The target was a sand fly (Phlebotominae) odorant binding protein: MKFTSAFFLFAFVTIATAITEEQKKKAQEHMQACSQEIGVSADKVANIRKGDFSNSDEKTQCFVDCFFKKVGFMNGDGAFQEKVAIEKLSQGDTDRRKVEQVVNKCKGEKGAGKCETAYKIYKCSYEARAELL

The starting binder was this nanobody: QVQLVESGGGLVQAGGSLRLSCAASGRTDDIDLMGWFRQAPGKERESVAAIFWFSGSTHYADSVKGRFTISRDNSKNTVYLQMNSLKPEDTAVYYCAAELRGEVPVFPGTLYWGQGTQVTVSS

The predicted pose of the binder on its target:
Amino acid sequence: MKFTSAFFLFAFVTIATAITEEQKKKAQEHMQACSQEIGVSADKVANIRKGDFSNSDEKTQCFVDCFFKKVGFMNGDGAFQEKVAIEKLSQGDTDRRKVEQVVNKCKGEKGAGKCETAYKIYKCSYEARAELL
Amino acid sequence: QVQLVESGGGLVQAGGSLRLSCAASGRTDDIDLMGWFRQAPGKERESVAAIFWFSGSTHYADSVKGRFTISRDNSKNTVYLQMNSLKPEDTAVYYCAAELRGEVPVFPGTLYWGQGTQVTVSS
């Protein structure tokens, strides 16, 4: 049987669940690796995940850089990988057009170095979600 | 695992005001963003207003800016929509929505919807 729109829709519920779990597990492994590599506290990571940007030190910013590199959103030169981000964030039920709007808004953020650049892109993308809700 | 219950809808004359409430219950610790949508008969559901749970930052659709105000009461896990200067084109079913924080950074969490509450604005 070929991959057709009908087959994809009919199997979508089952396949979407499996793809989501695998992607989630991989990202959790990257989070754990970056926490260990950078030495950032779990509390500081939890804070930026809930949108608390009030106390973000260099370790927190470098955690974001580390994570973005592992998932492919940043390359080794500190350049944001727009196409990779759109493709990975548009999986499952996520609206690709909304993802593109967030990426286009935030891809130009720049900091003093690679860590702060990654952090500013993350912060921008977090805050932009309300515009796309 | 999150339940959203809207209230406060009803019939009001043009120029009037209504205040909608949305109470969240269940596993609310992971709520990241809440908002209001509306759907008029024969139209697609559209975003109206949103509020970030931690920061309180707000966003509005252009069609409601200056007339509607979203706010929250964290102690009650409740978000409000104050609707002033209502127009017949505001007639719709209004839905509360909550997006949970994703289990990993950048990836969105689950989006939950309330049952909806009818708002009817007469001429």
């Amino acid at each position: 049987m070929k991959f057709t729109s009908a087959f994809f829709l009919f199997a979508f519920v089952t396949i979407a669940t499996a793809i989501t779990e695998e992607q989630k597990k991989k990202a959790q492994e990257h989070m754990q690796a970056c926490s260990q590599e950078i030495g950032v506290s779990a509390d500081k990571v939890a804070n930026i995940r809930k949108g608390d940007f009030s106390n973000s030190d260099e370790k927190t910013q470098c955690f974001v850089d580390c994570f973005f590199k592992k998932v492919g959103f940043m390359n080794g030169d500190g350049a944001f990988q727009e196409k990779v981000a759109i493709e990975k964030l548009s999986q499952g039920d996520t609206d690709r057009r909304k993802v593109e709007q967030v990426v286009n808004k935030c891809k130009g953020e720049k900091g003093a170095g690679k860590c702060e650049t990654a952090y500013k892109i993350y912060k921008c993308s977090y805050e932009a979600r309300a515009e796309l809700l | 695992q999150v339940q959203l219950v809207e209230s406060g809808g009803g019939l009001v004359q043009a120029g009037g005001s209504l205040r909608l409430s949305c109470a969240a219950s269940g596993r609310t610790d992971d709520i990241d963003l809440m908002g209001w949508f509306r759907q008029a008969p024969g139209k697609e559901r559209e975003s109206v207003a949103a509020i970030f749970w931690f920061s309180g930052s707000t966003h509005y659709a252009d069609s409601v800016k200056g007339r509607f105000t979203i706010s929250r009461d964290n102690s009650k896990n409740t978000v409000y929509l104050q609707m002033n200067s209502l127009k017949p084109e505001d007639t719709a079913v209004y839905y509360c929505a909550a997006e949970l924080r994703g289990e990993v950074p950048v990836f969105p969490g689950t989006l939950y919807w309330g049952q909806g509450t009818q708002v009817t604005v007469s001429s």

The site was largely helical. The nanobody's CDR3 reached a hydrophobic patch formed by target Met31, Phe67, Phe68, Phe73, Leu89 and Tyr122, bordered by Lys24 and Arg49. CDR1 and CDR2 lay mainly against target Tyr126, Glu127, Arg129 and Ala130. Numbering is sequential along each chain and follows no antibody scheme. All structures and outcomes here were computed, and none was checked by experiment.

The first candidate, G102D, was less likely to bind than the starting design, by the model. Asp102 kept the backbone hydrogen bond to target Arg49 but added nothing, while binder Val106 lost touch with target Leu89. The loop may have benefited from glycine's flexibility.

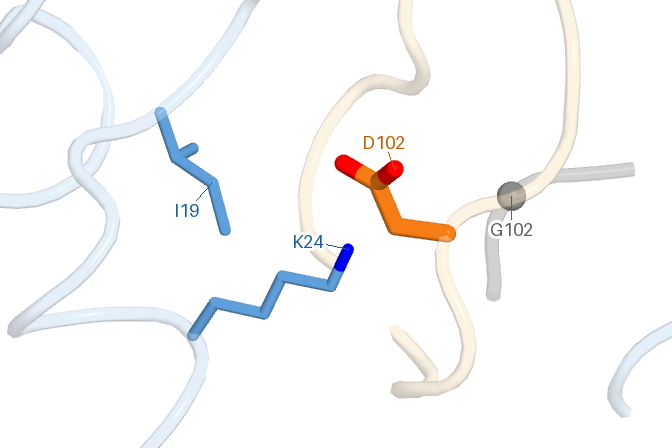
G102D, with the old side chain in gray, the new one in orange, and target Ile19 and Lys24 in blue. Dashes in these pictures mark polar contacts in a single prediction; the text counts only contacts that most of the models share.

F52W, in CDR2, weakened the modelled interaction. Tryptophan retained phenylalanine's contacts with target Tyr126, Glu127 and Ala130 and also reached Arg129, but binder Val104 left target Gln28. Perhaps the larger ring disturbed how the nanobody sat.

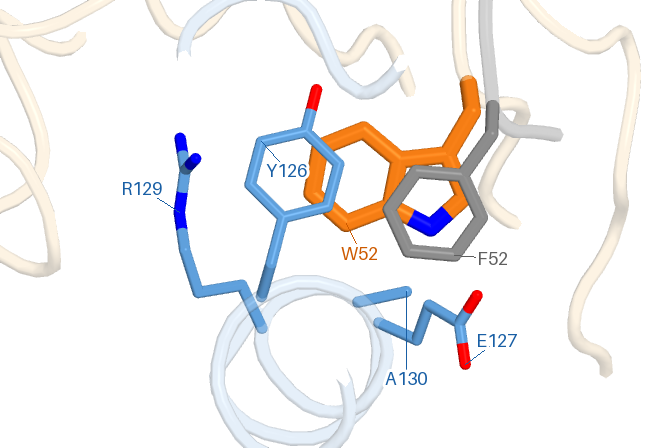
F52W beside target Tyr126, Glu127, Arg129 and Ala130.

With P105D, in CDR3, the model made binding less likely. Proline had rested against target Met31, Arg49 and Phe67, whereas aspartate kept only Arg49. A carboxylate was probably a poor partner for the two nonpolar side chains.

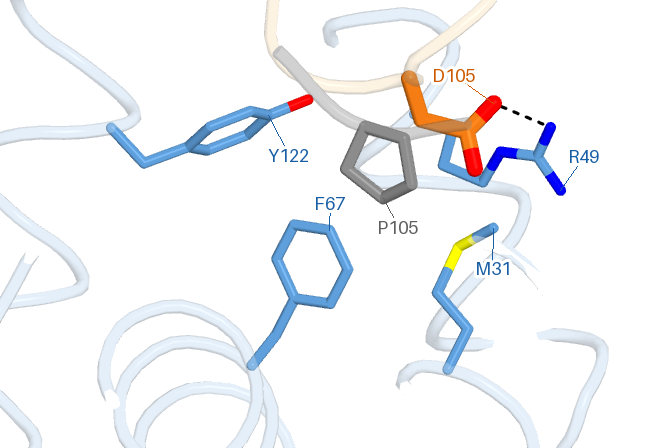
P105D with target Met31, Arg49, Phe67 and Tyr122.

F54D gave a weaker modelled interaction. This CDR2 ring had lain on target Lys50 and Asp52, and aspartate only grazed the lysine. No salt bridge replaced the lost packing, and the target's Asp52 may have repelled the new charge.

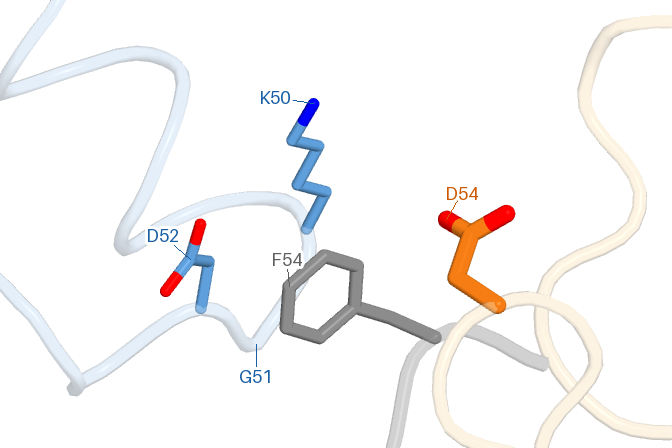
F54D near target Lys50, Gly51 and Asp52.

H59N left the predicted likelihood of binding essentially unchanged and was not kept. The CDR2 side chain swapped contact with target Ala130 for Glu131, apparently an even trade.

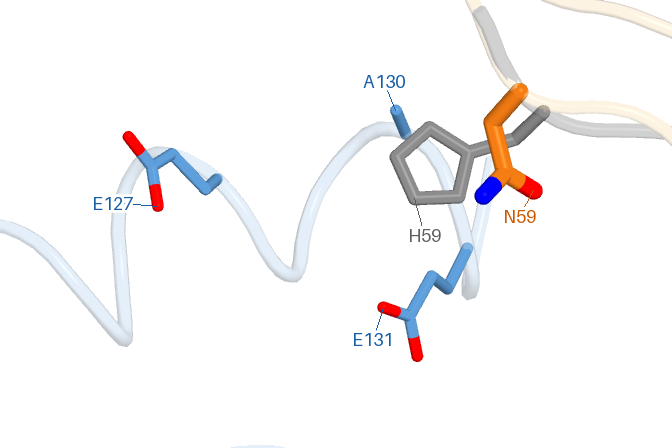
H59N alongside target Glu127, Ala130 and Glu131.

F52L strengthened the modelled interaction, and this candidate became the incumbent, the design to beat. Leucine touched only target Glu127, but binder Asp32 now leaned on target Arg129, and binder Arg101 hydrogen-bonded to the backbone of target Arg49. Taken with the tryptophan result, this suggested that a smaller hydrophobic side chain let the other loops settle.

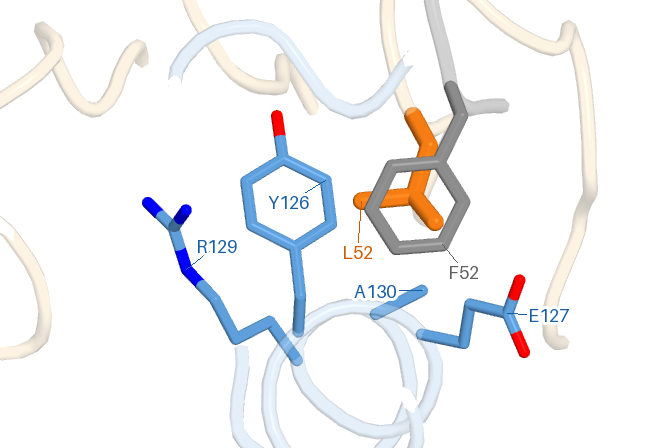
F52L beside target Tyr126, Glu127, Arg129 and Ala130.

L33D, in CDR1, made the nanobody far less likely to bind, by the model. Leucine had nestled against target Arg129 and Leu133, both of which aspartate scarcely reached. Despite the arginine's charge, the position seemed to call for nonpolar surface.

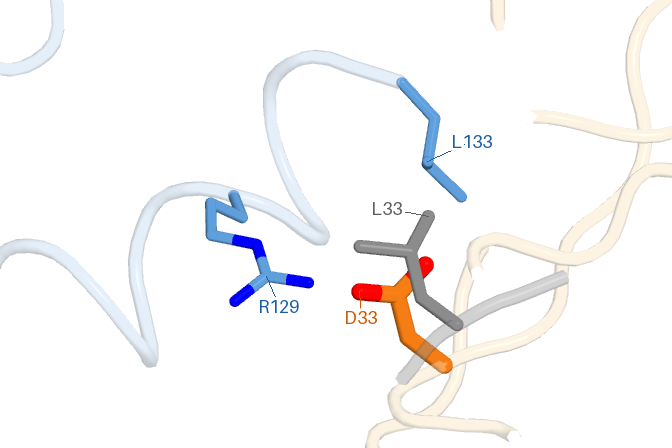
L33D with target Arg129 and Leu133.

For L52K/R101G/F107N/L111Y, the modelled interaction was much weaker, and the nanobody could not be placed reliably. In the incumbent, Leu52 had met target Glu127, Arg101 had met target Arg49 and Lys50, and Phe107 had met target Ile19, Phe73 and Lys88. Binder Leu111 had just brushed target Leu133. Losing the arginine and the ring was plausibly costly, but no single mutation could be blamed.

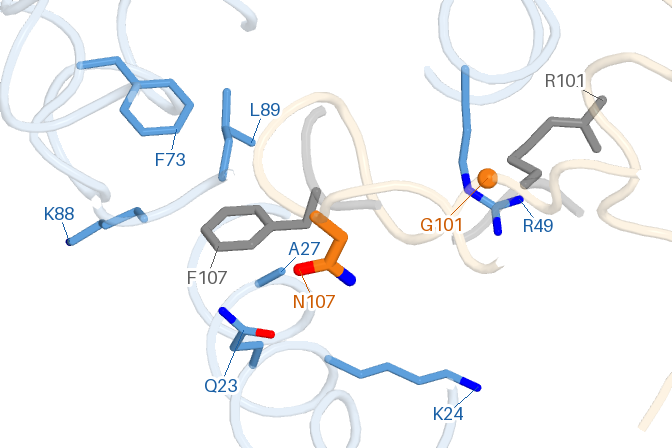
F107N and R101G with target Gln23, Lys24, Ala27, Arg49, Phe73, Lys88 and Leu89.

V106P was more likely to bind, by the model, and joined F52L in the incumbent. The pose shifted: proline kept target Phe68 and Tyr122 and exchanged Phe73 and Leu89 for Tyr126. The backbones of binder Pro106 and Leu100 now hydrogen-bonded to target Arg129. Those bonds, perhaps with a stiffer loop, apparently outweighed the loss of backbone bonds to target Arg49 and of binder Glu103's salt bridge to target Lys24.

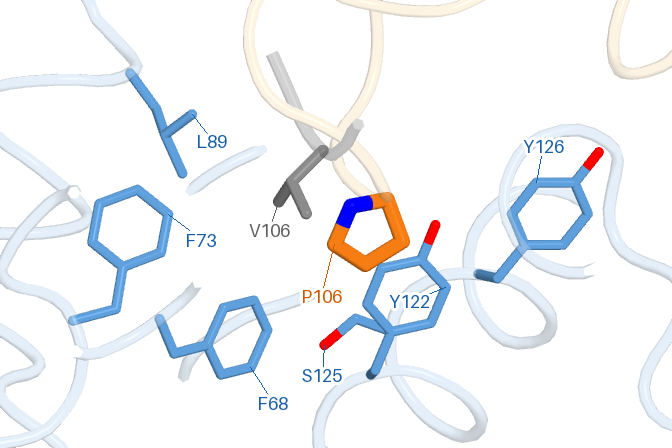
V106P among target Phe68, Phe73, Leu89, Tyr122, Ser125 and Tyr126.

P105Y sharply weakened the modelled interaction. Proline had contacted target Met31, Arg49 and Tyr122; tyrosine kept Tyr122 and hydrogen-bonded to Ser125. The pose moved, and binder Glu99 lost its salt bridge to target Lys98. As with aspartate, the likely lesson was that a compact, nonpolar ring suited this spot.

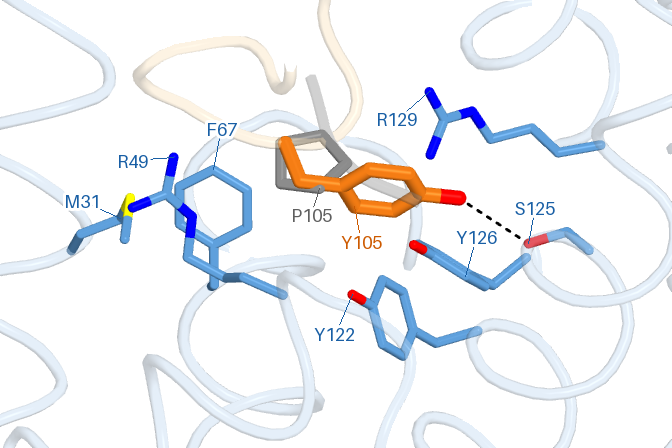
P105Y with target Met31, Arg49, Phe67, Tyr122, Ser125, Tyr126 and Arg129.

The model judged L52N/R101L/V104T/P108W far less likely to bind and found no dependable pose. Polar groups replaced binder Leu52, by now against target Tyr126, Glu127 and Ala130, and binder Val104, against target Phe67, Phe73 and Leu89. That may have spoiled the packing, though the effect was inseparable from removing Arg101 and enlarging Pro108 in CDR3.

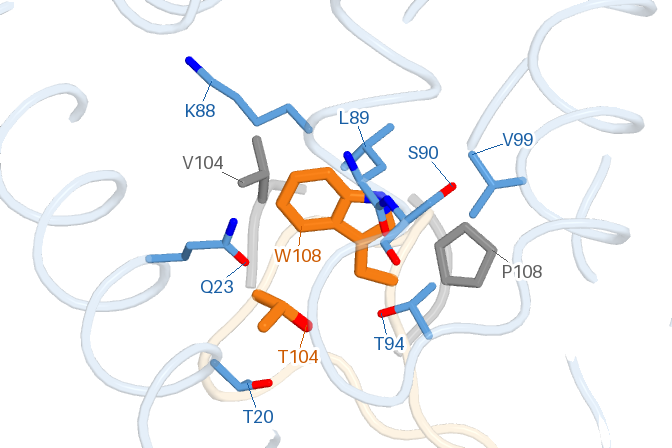
P108W and V104T, laid onto the earlier design's pose, with target Thr20, Gln23, Lys88, Leu89, Ser90, Thr94 and Val99.

With D32E/F107P/P108L/L111I, the modelled interaction became much weaker, and the binding geometry was uncertain. Binder Asp32 had held target Tyr126 and Arg129, while binder Phe107 had spanned target Phe73, Leu89, Val102, Val103 and Ser125. Lengthening the acid or removing the aromatic ring could have hurt, as could the other two mutations.

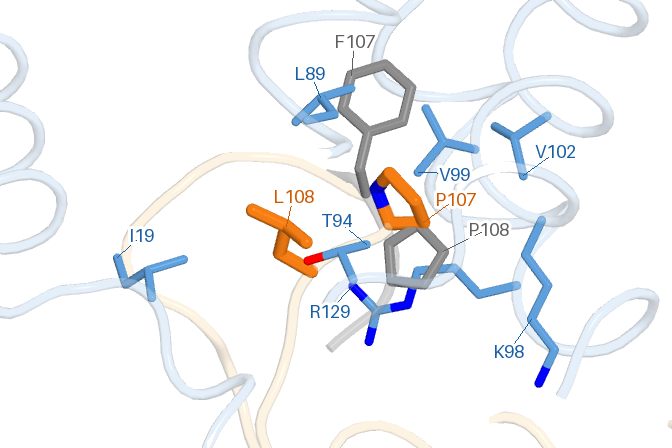
F107P and P108L with target Ile19, Leu89, Thr94, Lys98, Val99, Val102 and Arg129.

P108F lowered the predicted likelihood of binding. Proline had touched target Lys98 and Arg129, whereas phenylalanine reached Leu89, Thr94, Val99 and Val102. Meanwhile binder Glu103 parted from target Thr20, and binder Val104 from target Phe67. The ring found hydrophobic company, possibly at the expense of the rest of the loop.

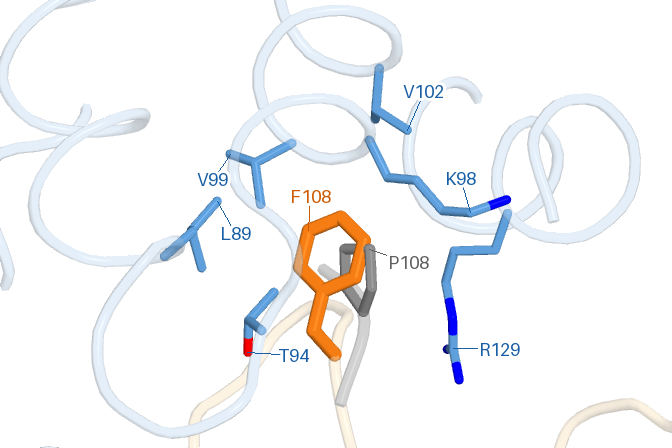
P108F among target Leu89, Thr94, Lys98, Val99, Val102 and Arg129.

D32N, in CDR1, greatly weakened the modelled interaction. Asparagine preserved the hydrogen bond to target Tyr126 but lost the salt bridge to Arg129. The pose shifted, and binder Leu100 also lost its backbone bond to that arginine. Since the two side chains are nearly the same size, the negative charge was probably what mattered.

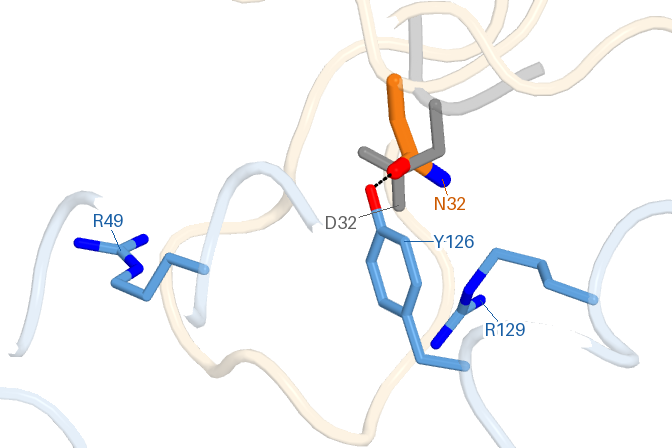
D32N beside target Arg49, Tyr126 and Arg129.

E99D/E103G/P105I/L111S was much less likely to bind, by the model, and gave no trustworthy placement. Binder Glu99 had formed salt bridges with target Lys98 and Arg129, and binder Glu103 had lain along target Thr20, Gln23 and Lys24. Shortening one acid, removing the other and replacing binder Pro105 were all plausible causes, but none was isolated.

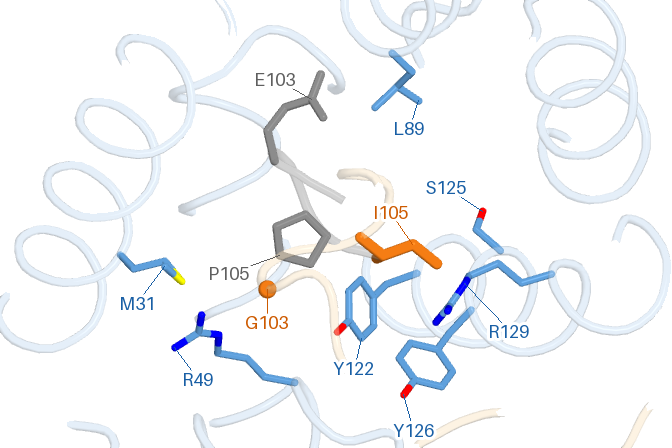
P105I and E103G with target Met31, Arg49, Leu89, Tyr122, Ser125, Tyr126 and Arg129.

S57K/G102S/P106F/P108F made the modelled interaction stronger and became the incumbent. In CDR2, Lys57 formed a salt bridge with target Glu127, where serine had lacked a steady partner. Binder Ser102 merely skimmed target Arg49. Binder Phe106 gave up proline's backbone bond to target Arg129 but nestled among Met31, Ile48, Arg49, Phe63, Phe67 and Tyr122. Binder Phe108 covered target Leu89, Thr94, Val99, Val102 and Arg129, and binder Glu103 regained its salt bridge to target Lys24. Fuller hydrophobic packing was a reasonable explanation, but no one mutation could take the credit, particularly as P108F alone had been unfavorable.

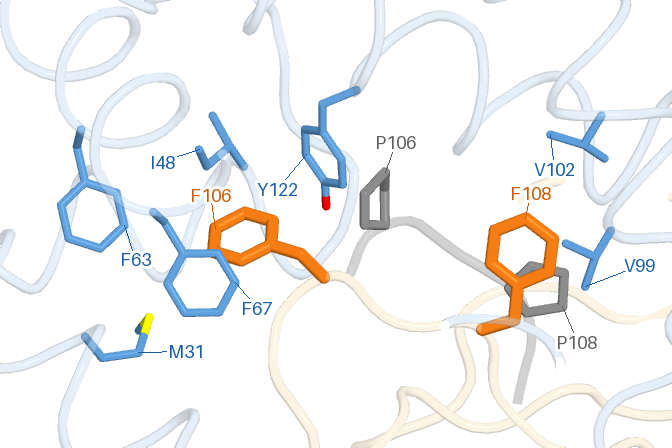
P106F and P108F with target Met31, Ile48, Phe63, Phe67, Val99, Val102 and Tyr122.

That candidate was the best overall, and by the model far more likely to bind than the start. Relative to the original nanobody it carried F52L/S57K/G102S/V106F/P108F: QVQLVESGGGLVQAGGSLRLSCAASGRTDDIDLMGWFRQAPGKERESVAAILWFSGKTHYADSVKGRFTISRDNSKNTVYLQMNSLKPEDTAVYYCAAELRSEVPFFFGTLYWGQGTQVTVSS

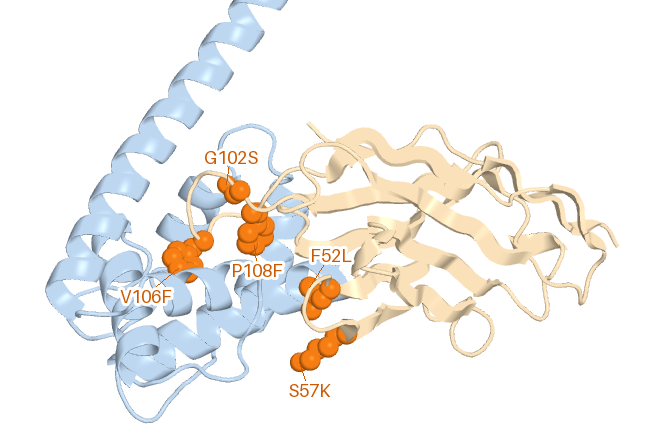
The whole final complex, with the target in pale blue, the binder in pale orange and the side chains that differ from the start as orange spheres.

Against this target, the predictions favored a hydrophobic CDR3 surrounded by well-placed charges. Binder Pro105 was preferred over both aspartate and tyrosine. In the best design it led into three phenylalanines, at 106 to 108, spread across the target's nonpolar surface from Met31 and Phe63 to Leu89 and Val102. Phe106 and Phe108 were supported only as part of a set with Lys57 and Ser102.

The clearest charge preference was for binder Asp32 opposite target Arg129. Binder Glu99, Glu103 and Lys57 supplied further salt bridges, and Arg101 a hydrogen bond, though none was varied alone. On the binder's flank, the model favored leucine at 33, leucine over larger aromatics at 52, and phenylalanine at 54, while 59 accepted histidine or asparagine. The predictions argued against neutralizing Asp32, replacing Pro105, or trading a nonpolar contact for aspartate merely because a target lysine or arginine lay nearby.